# Reshaping a nanobody interface on a TOBE domain-containing protein

A proline near the end of the target chain lay beneath the nanobody's CDR2 loop, offering a small, rigid, nonpolar surface among polar neighbours. The target was a TOBE domain-containing protein from Streptomyces, possibly just one domain of it. All structures and effects on binding described here were computed, not measured.

Target sequence: MYVTHDQAEVMSLSDRIAVFMHGRLQQVGTPTEIYETPATPEVAGFIGRCNLLEGRVDSTEGETVQVELAKTGQRLRVAGVCSAGSSATVGLRSERITLTDRADAPHDGAVNVLRARIEQCSYTGARFEYELSVGGLRVHAESPVRHTDGEINLIIRPDDCLLFPAQV

Starting nanobody (VHH): QVQLQESGGGLVQPGGSLRLSCAASGSIFNILAMGWYRQAPGKQREQVATIYVTGDTDYADSVKGRFTISRDNAKNTVYLQMNSLKPEDTAVYYCNAKYLGYRNRVEDSWGQGTQVTVSS

Computed backbone of the complex, before any changes:
């Protein structure tokens, strides 16, 4: 396993990767493990585009927690375990957010729904990239289609949310 | 996946002490919580103590004030210090880890168990 000390690097030996940041080992795993279950917000931000939203766990049920977002007061159901009252960061990958123009987004309790305003849209040749405002919080999302400007709903599954409890 | 190795069980007199250890290996970077459960013959497995990655701890009422869970992150090991042991603490003690597996599913790993017997 090959390592450098002076910047974040991803090294592959066989099918495993070691991620270092600021000279400290952050995670070792397969590429899929690193992408799907990053151990830290820094690892999540290193591979792919990931929104990092600060919050506090306000309740727990089984293997799901509710996180109240610090900036907006909105709540997200997030897969994971954590004690109530803990500070946590929630990661949302841009490609795991589903955008819908529907005025009456589904409320079946199995998904999170956040209301947002489109601030910018860019076409990257493969997908549309959106800069969104969720109660003043900046969120990036991708979509295969162009959406009508203005207000839009974000649909996010709890198991597509990444939980990063504050560690001591 | 996470593998767990317990140690430290044994036979002790009432009022005595034991310290259990549980070392974790494998996919340790995604562990969210570690802890101890116990099961006496004919009874359901019950939570004893949990330590979360945040450092927060949680204890069963029956062991509060007598048992202390702690973690050594450098060794990926949790400890259960059991003081003022009573005959009703007699059980097989299992180490548990809760971790994020495929697609952020919370998964459990269990140790093989270590016997604690409190008897004269």
């Amino acid at each position: 396993m090959y390592v450098t000390h002076d910047q974040a690097e991803v090294m592959s030996l066989s099918d495993r990767i070691a991620v270092f940041m600021h000279g400290r080992l952050q995670q070792v795993g397969t590429p899929t493990e690193i992408y799907e279950t990053p151990a830290t917000p820094e690892v999540a931000g290193f591979i792919g585009r990931c929104n990092l939203l600060e919050g506090r766990v306000d309740s727990t049920e089984g293997e799901t927690v509710q996180v109240e977002l610090a900036k907006t007061g909105q709540r997200l159901r997030v897969a994971g375990v954590c004690s109530a009252g803990s500070s946590a960061t929630v990661g949302l990958r841009s490609e795991r957010i589903t955008l819908t123009d529907r005025a009456d987004a589904p409320h079946d309790g199995a998904v999170n729904v956040l209301r947002a305003r489109i601030e910018q849209c860019s076409y990257t040749g493969a997908r549309f990239e959106y800069e969104l405002s969720v109660g003043g919080l900046r969120v990036h999302a991708e979509s295969p289609v162009r959406h009508t400007d203005g207000e839009i709903n974000l649909i996010i599954r709890p198991d597509d949310c990444l939980l990063f409890p504050a560690q001591v | 996946q996470v593998q767990l190795q317990e140690s430290g069980g044994g036979l002790v007199q009432p009022g005595g002490s034991l310290r259990l250890s549980c070392a974790a290996s494998g996919s340790i970077f995604n562990i969210l919580a570690m802890g101890w459960y116990r099961q006496a013959p004919g009874k359901q497995r019950e939570q004893v103590a949990t330590i979360y990655v945040t450092g927060d701890t949680d204890y069963a009422d029956s062991v509060k004030g007598r048992f202390t869970i702690s973690r050594d992150n450098a060794k990926n090991t949790v400890y259960l210090q059991m003081n003022s042991l009573k005959p009703e603490d007699t059980a097989v003690y299992y180490c548990n880890a809760k971790y994020l597996g495929y697609r952020n599913r919370v998964e459990d790993s269990w140790g093989q168990g270590t016997q604690v017997t409190v008897s004269s």

Residues are numbered sequentially along each chain, not by an antibody scheme, and the target's proline is P165. In each round, a script made substitutions in the template, the best design up to that point.

## CDR2 and CDR3 around the target's C-terminal segment

Round 1 paired T54S in CDR2 with R103N in CDR3, and the variant ranked lower than the starting design. Binder T54 had rested against target P165, while binder R103 had sat near another positive charge, target R96. Serine lacks threonine's methyl group and may have covered the proline less well, but the variant could not be placed reliably, and the two effects could not be separated.

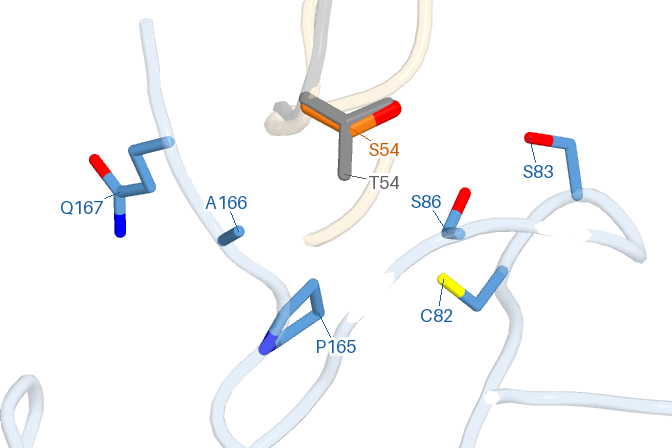
T54S laid onto the earlier design's pose, with the old side chain gray, the new one orange, and target C82, S83, S86, P165, A166 and Q167 blue. Only one of the repeated predictions is pictured each time, with dashes for its possible hydrogen bonds; only those that persist from model to model count as bonds in the text.

G55R, in round 2, was predicted to bind worse. The CDR2 glycine had only grazed target V168, and the variant had no dependable binding geometry. The loop may have needed glycine's small size or backbone freedom, so the starting design remained the template.

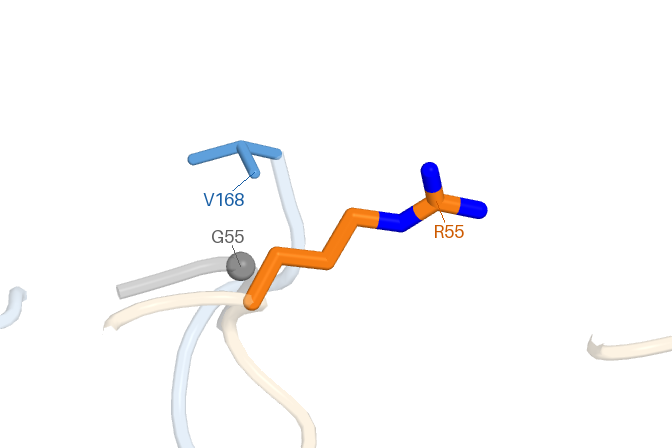
G55R beside target V168.

With L100G in round 3, the modelled interface improved, and the variant became the template. Leucine and glycine alike made only glancing contact with target T37 from this CDR3 position. Elsewhere, binder N30 settled against target T37 and binder V106 against target V81, while binder L32 lost touch with target G80. Removing a little-used side chain may have let the loops readjust, though the local contacts did not explain the gain.

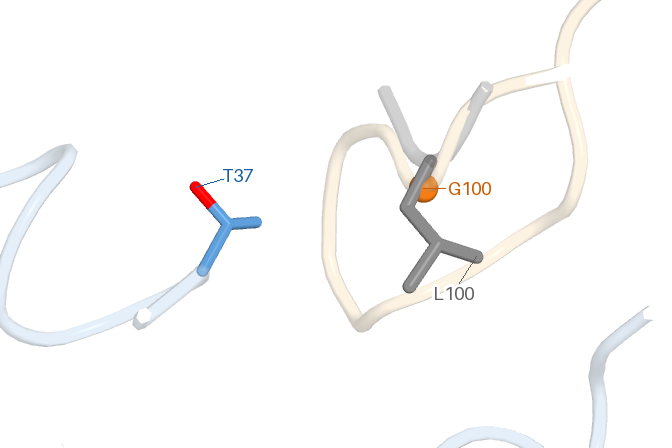
L100G beside target T37.

Round 4 combined T54F with R105T and ranked far lower. In the template, binder T54 lay against target P165 and binder R105 just reached target D159. No trustworthy arrangement emerged for the variant. A phenyl ring could have crowded the proline, and threonine removed a positive charge near an acid, so either substitution could have been responsible.

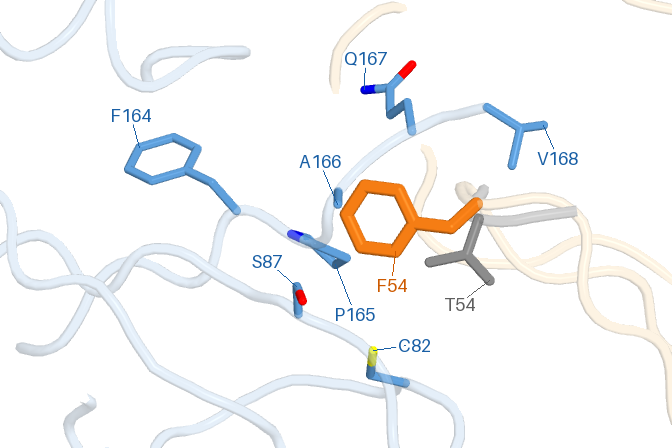
T54F laid onto the earlier design's pose, with target C82 and the stretch from F164 to V168.

## CDR3 and the target's acidic residues

In round 5, K98Y was predicted to destabilize the complex severely. Binder K98 had formed a salt bridge with target E63 while leaning on target V81. Lysine suits such a spot because it carries a charged tip on a hydrocarbon stem. Tyrosine, bulkier and neutral, presumably could not fill both roles, and the variant's placement was uncertain.

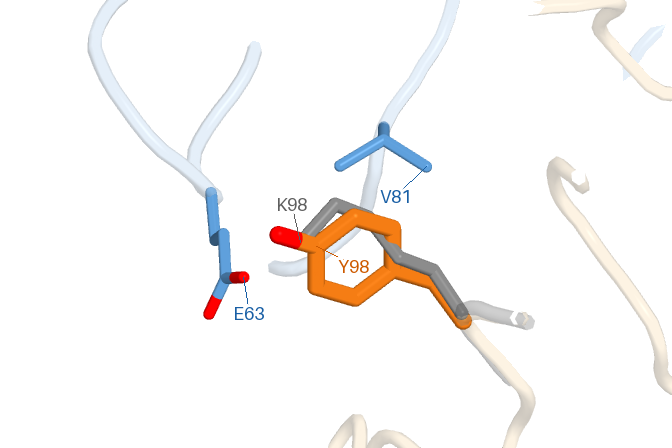
K98Y laid onto the earlier design's pose, with target E63 and V81.

The R105Y variant of round 6 was predicted to bind far worse. Binder R105 had made only marginal contact with target D159, yet the tyrosine variant found no reliable fit. So light a contact hardly explained the size of the loss, although attraction between opposite charges can act without close packing.

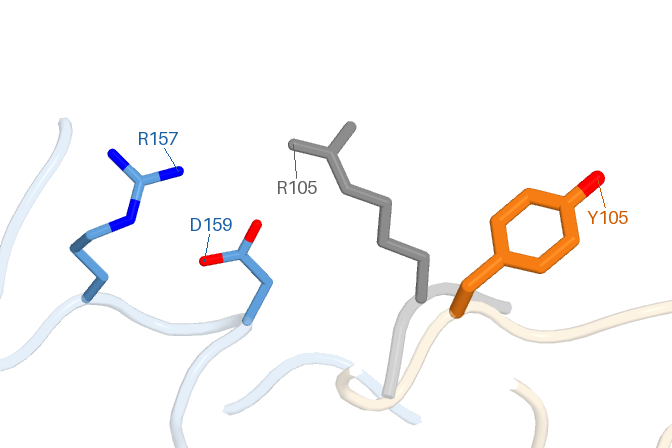
R105Y near target R157 and D159.

Round 7 introduced D58N/D108S, which ranked higher, and both substitutions were carried forward. Binder D108 in CDR3 had placed its negative charge near target E63, whereas serine made no lasting contact. Position 58 in CDR2 had no consistent partner on the target before or after. Relief of repulsion was a plausible explanation, but neither substitution was tested alone.

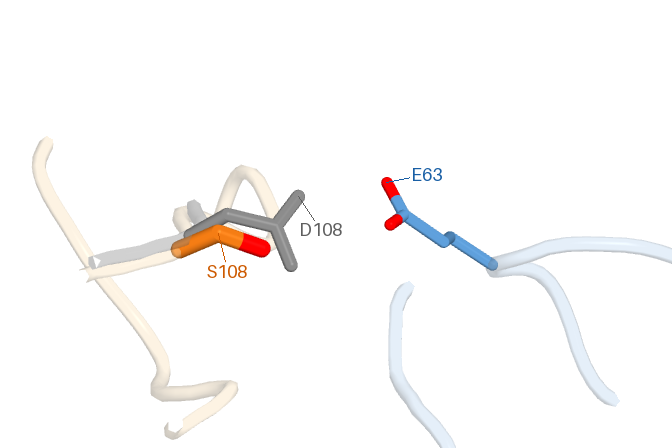
D108S near target E63.

## CDR1 and CDR2 along the target's strands and loops

F29R ranked far lower in round 8. The CDR1 phenylalanine had lain across the target strand at Q26, Q27 and V28, and the arginine variant could not be positioned with confidence. A flat aromatic ring can cover valine and the nonpolar parts of glutamine, which a flexible, charged side chain probably did less well.

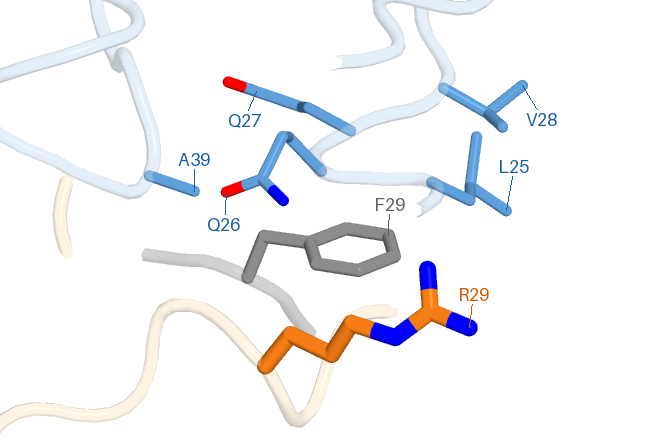
F29R with target L25, Q26, Q27, V28 and A39.

Round 9 tested N30F, and the modelled interface deteriorated sharply. Binder N30 had nestled against target T37 and hydrogen-bonded to its backbone. Phenylalanine's side chain cannot make that bond and needs much more room. Either could have mattered, since the variant gave no reliable structure to inspect.

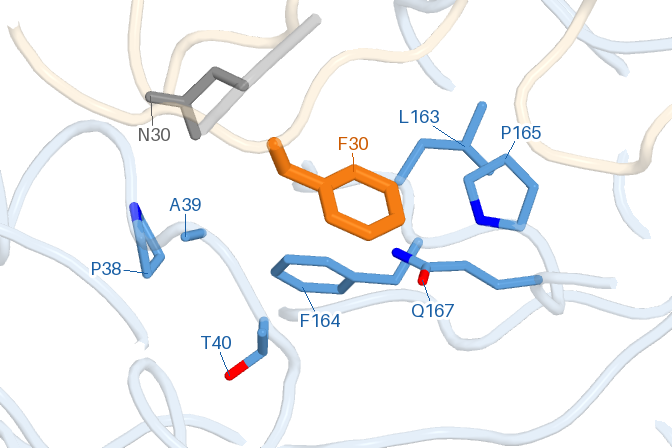
N30F with target P38, A39, T40, L163, F164 and P165.

For N30H/V53N in round 10, the prediction was much worse binding. The pair altered both the asparagine at target T37 and the CDR2 valine that had covered target P165 and Q167. Histidine may have been too bulky, or the new asparagine too polar for the proline surface. The binding geometry was unresolved, and neither substitution could be singled out.

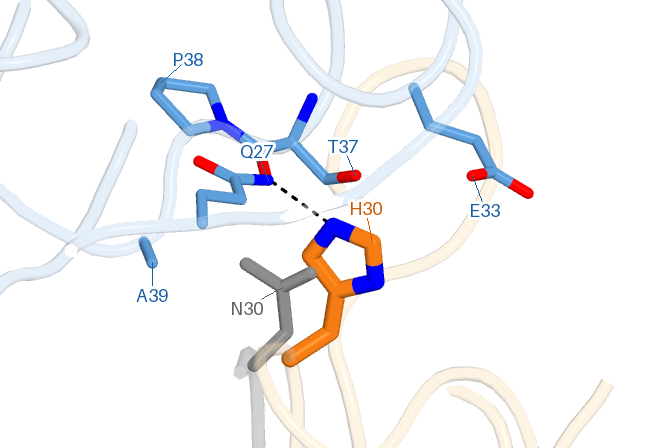
N30H with target Q27, E33, T37, P38 and A39.

Round 11 brought D56Y, which was predicted to destabilize the complex greatly. This CDR2 aspartate had touched target S83 and hydrogen-bonded to target S86. A short carboxylate is a natural partner for serine hydroxyls, and a large ring probably fitted poorly there. The variant had no convincing placement, and the round 7 design stayed as the template.

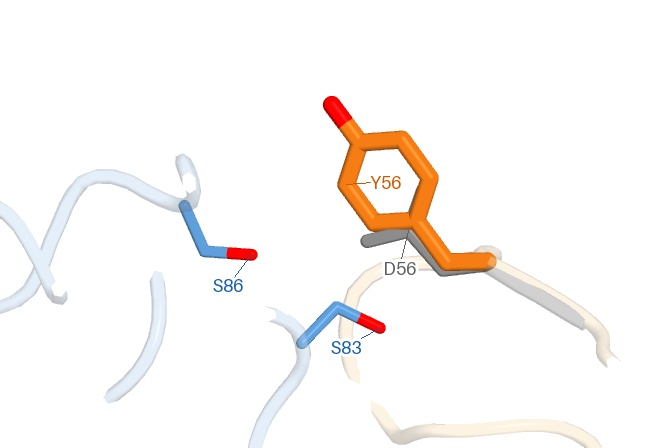
D56Y laid onto the earlier design's pose, with target S83 and S86.

## CDR3 at the target's backbone and CDR2 at its serines

In round 12, G100K ranked far higher and became the template. Where glycine had only brushed target T37, lysine lay against it and hydrogen-bonded to the backbone of target P38 and L163. Its long stem and terminal amine apparently let it link segments far apart in the target's sequence, through bonds that the side chain of the original leucine could not have made.

The surroundings shifted too. Binder L32 regained target G80, binder Y52 gained contact with target S83, and binder N104 bonded to the backbone of target D159 while leaving target L162. Binder R103 lost both its unfavourable proximity to target R96 and a salt bridge with target D160.

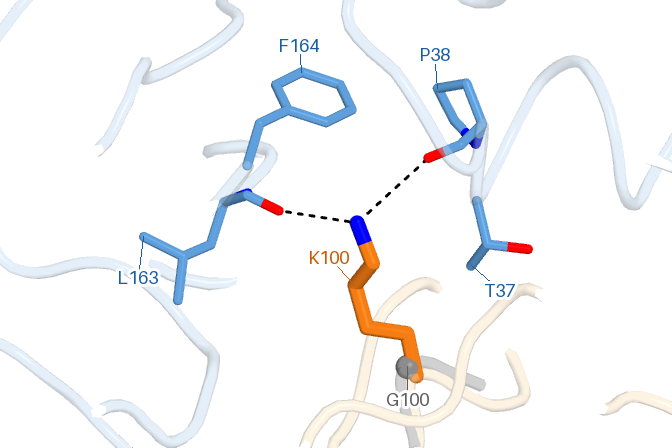
G100K with target T37, P38, L163 and F164.

D56L/K100N, in round 13, was predicted to bind much worse. Leucine still touched target S83 but gave up the hydrogen bond to S86. Asparagine still touched target T37 but, probably being too short, missed the backbone of P38 and L163. Binder R103 again approached target R96, and packing was lost between binder N30 and target T37 and between binder L32 and target P165. Both substitutions removed hydrogen bonding, so the blame could not be assigned to one.

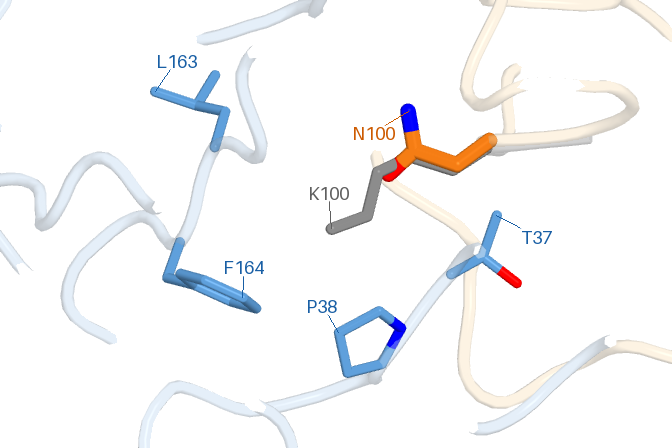
K100N with target T37, P38, L163 and F164.

Round 14 made Y52F, and the rank was essentially unchanged, so the template was kept. Either ring at this CDR2 position rested on target C82 and S83. This suggested that the aromatic surface did the work and the hydroxyl added little.

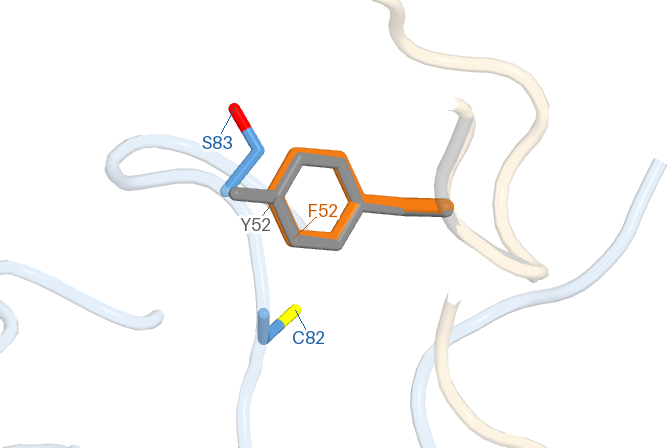
Y52F with target C82 and S83.

With K100R in round 15, predicted binding stayed about the same, and lysine was retained. Arginine preserved the contact with target T37 and the bond to the backbone of L163, though not the bond to P38. Binder N30 lost its packing and backbone bond at target T37, and binder L32 parted from target P165. A long, positive hydrogen-bond donor reaching target L163 thus seemed to matter more than the exact network around it.

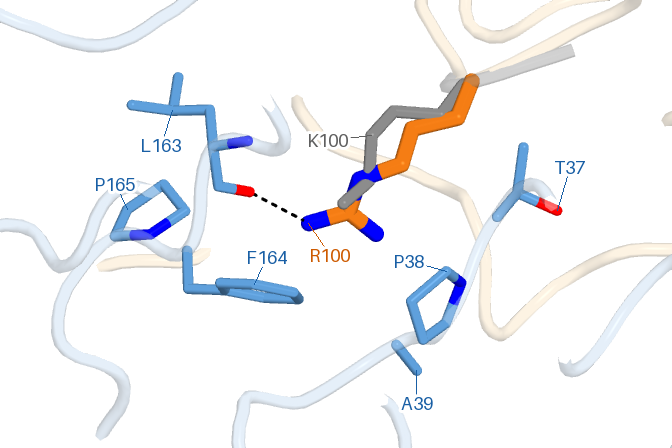
K100R with target T37, P38, A39, L163, F164 and P165.

## The nonpolar side chains of CDR1 and CDR2

Round 16 joined F29Q with V53Q, and the modelled interface deteriorated greatly. Binder F29 had spanned target L25 to V28, but glutamine held no persistent contact there. At position 53, glutamine left target P165 and only skimmed Q167. Binder N30 also lost its hold on target T37, and a new contact between binder Y52 and target V81 did not compensate. Lost nonpolar packing was the likely cause, with each position's share unknown.

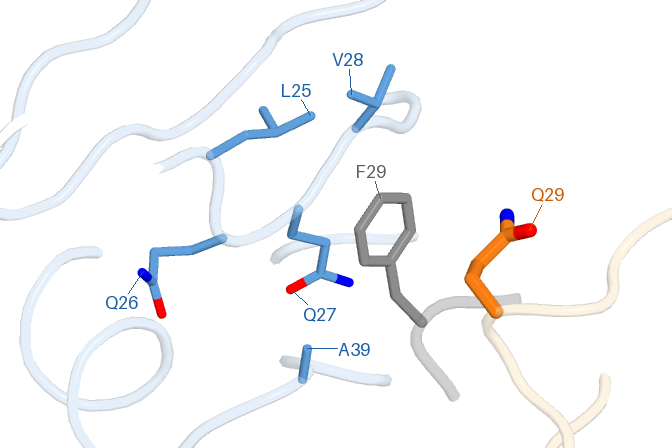
F29Q with target L25, Q26, Q27, V28 and A39.

L32V ranked far lower in round 17. The CDR1 leucine had reached target G80, V81 and P165, whereas valine met only V81. Binder K100 also stopped packing against target T37, although binder D56 gained a hydrogen bond to target S83 and binder V106 gained contact with target V81. Since both side chains are nonpolar, leucine's extra reach probably made the difference.

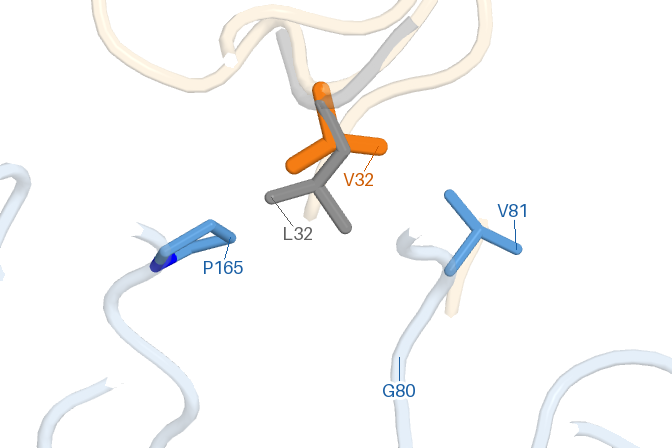
L32V with target G80, V81 and P165.

## The whole interface

The best design was the template from round 12. It carried D58N/L100K/D108S relative to the starting nanobody and was predicted to bind far better, with a confidently modelled interface.

Final nanobody: QVQLQESGGGLVQPGGSLRLSCAASGSIFNILAMGWYRQAPGKQREQVATIYVTGDTNYADSVKGRFTISRDNAKNTVYLQMNSLKPEDTAVYYCNAKYKGYRNRVESSWGQGTQVTVSS

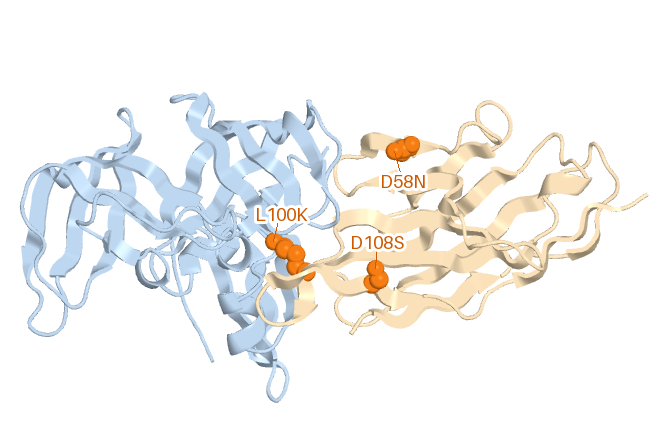
The final complex, with the target pale blue, the binder pale orange, and side chains that differ from the start as orange spheres.

In CDR3, the predictions favoured a long, positive side chain at position 100, either lysine or arginine, able to reach the backbone of target L163. They also favoured keeping K98 and R105, which formed salt bridges with target E63 and D159 in the final model. Binder N104 bonded to the backbone of target D159 and C161, and binder V106 lay against target E63 and G80, but neither was varied.

In CDR1, the preferred residues were an aromatic F29 over the target's L25 to V28 strand, a compact, polar N30 at target T37, and L32 reaching from target V81 to P165. In CDR2, either tyrosine or phenylalanine served at position 52, alongside a small G55 and a short, hydrogen-bonding D56. Binder V53 and T54 covered the target's proline, though the case for keeping them rested on paired substitutions.

The predictions argued against putting bulky rings in place of N30 or D56, shortening L32, making position 29 polar, or removing the positive charges that faced target E63 and D159. More tentatively, they favoured a neutral residue at position 108 over an acid beside target E63.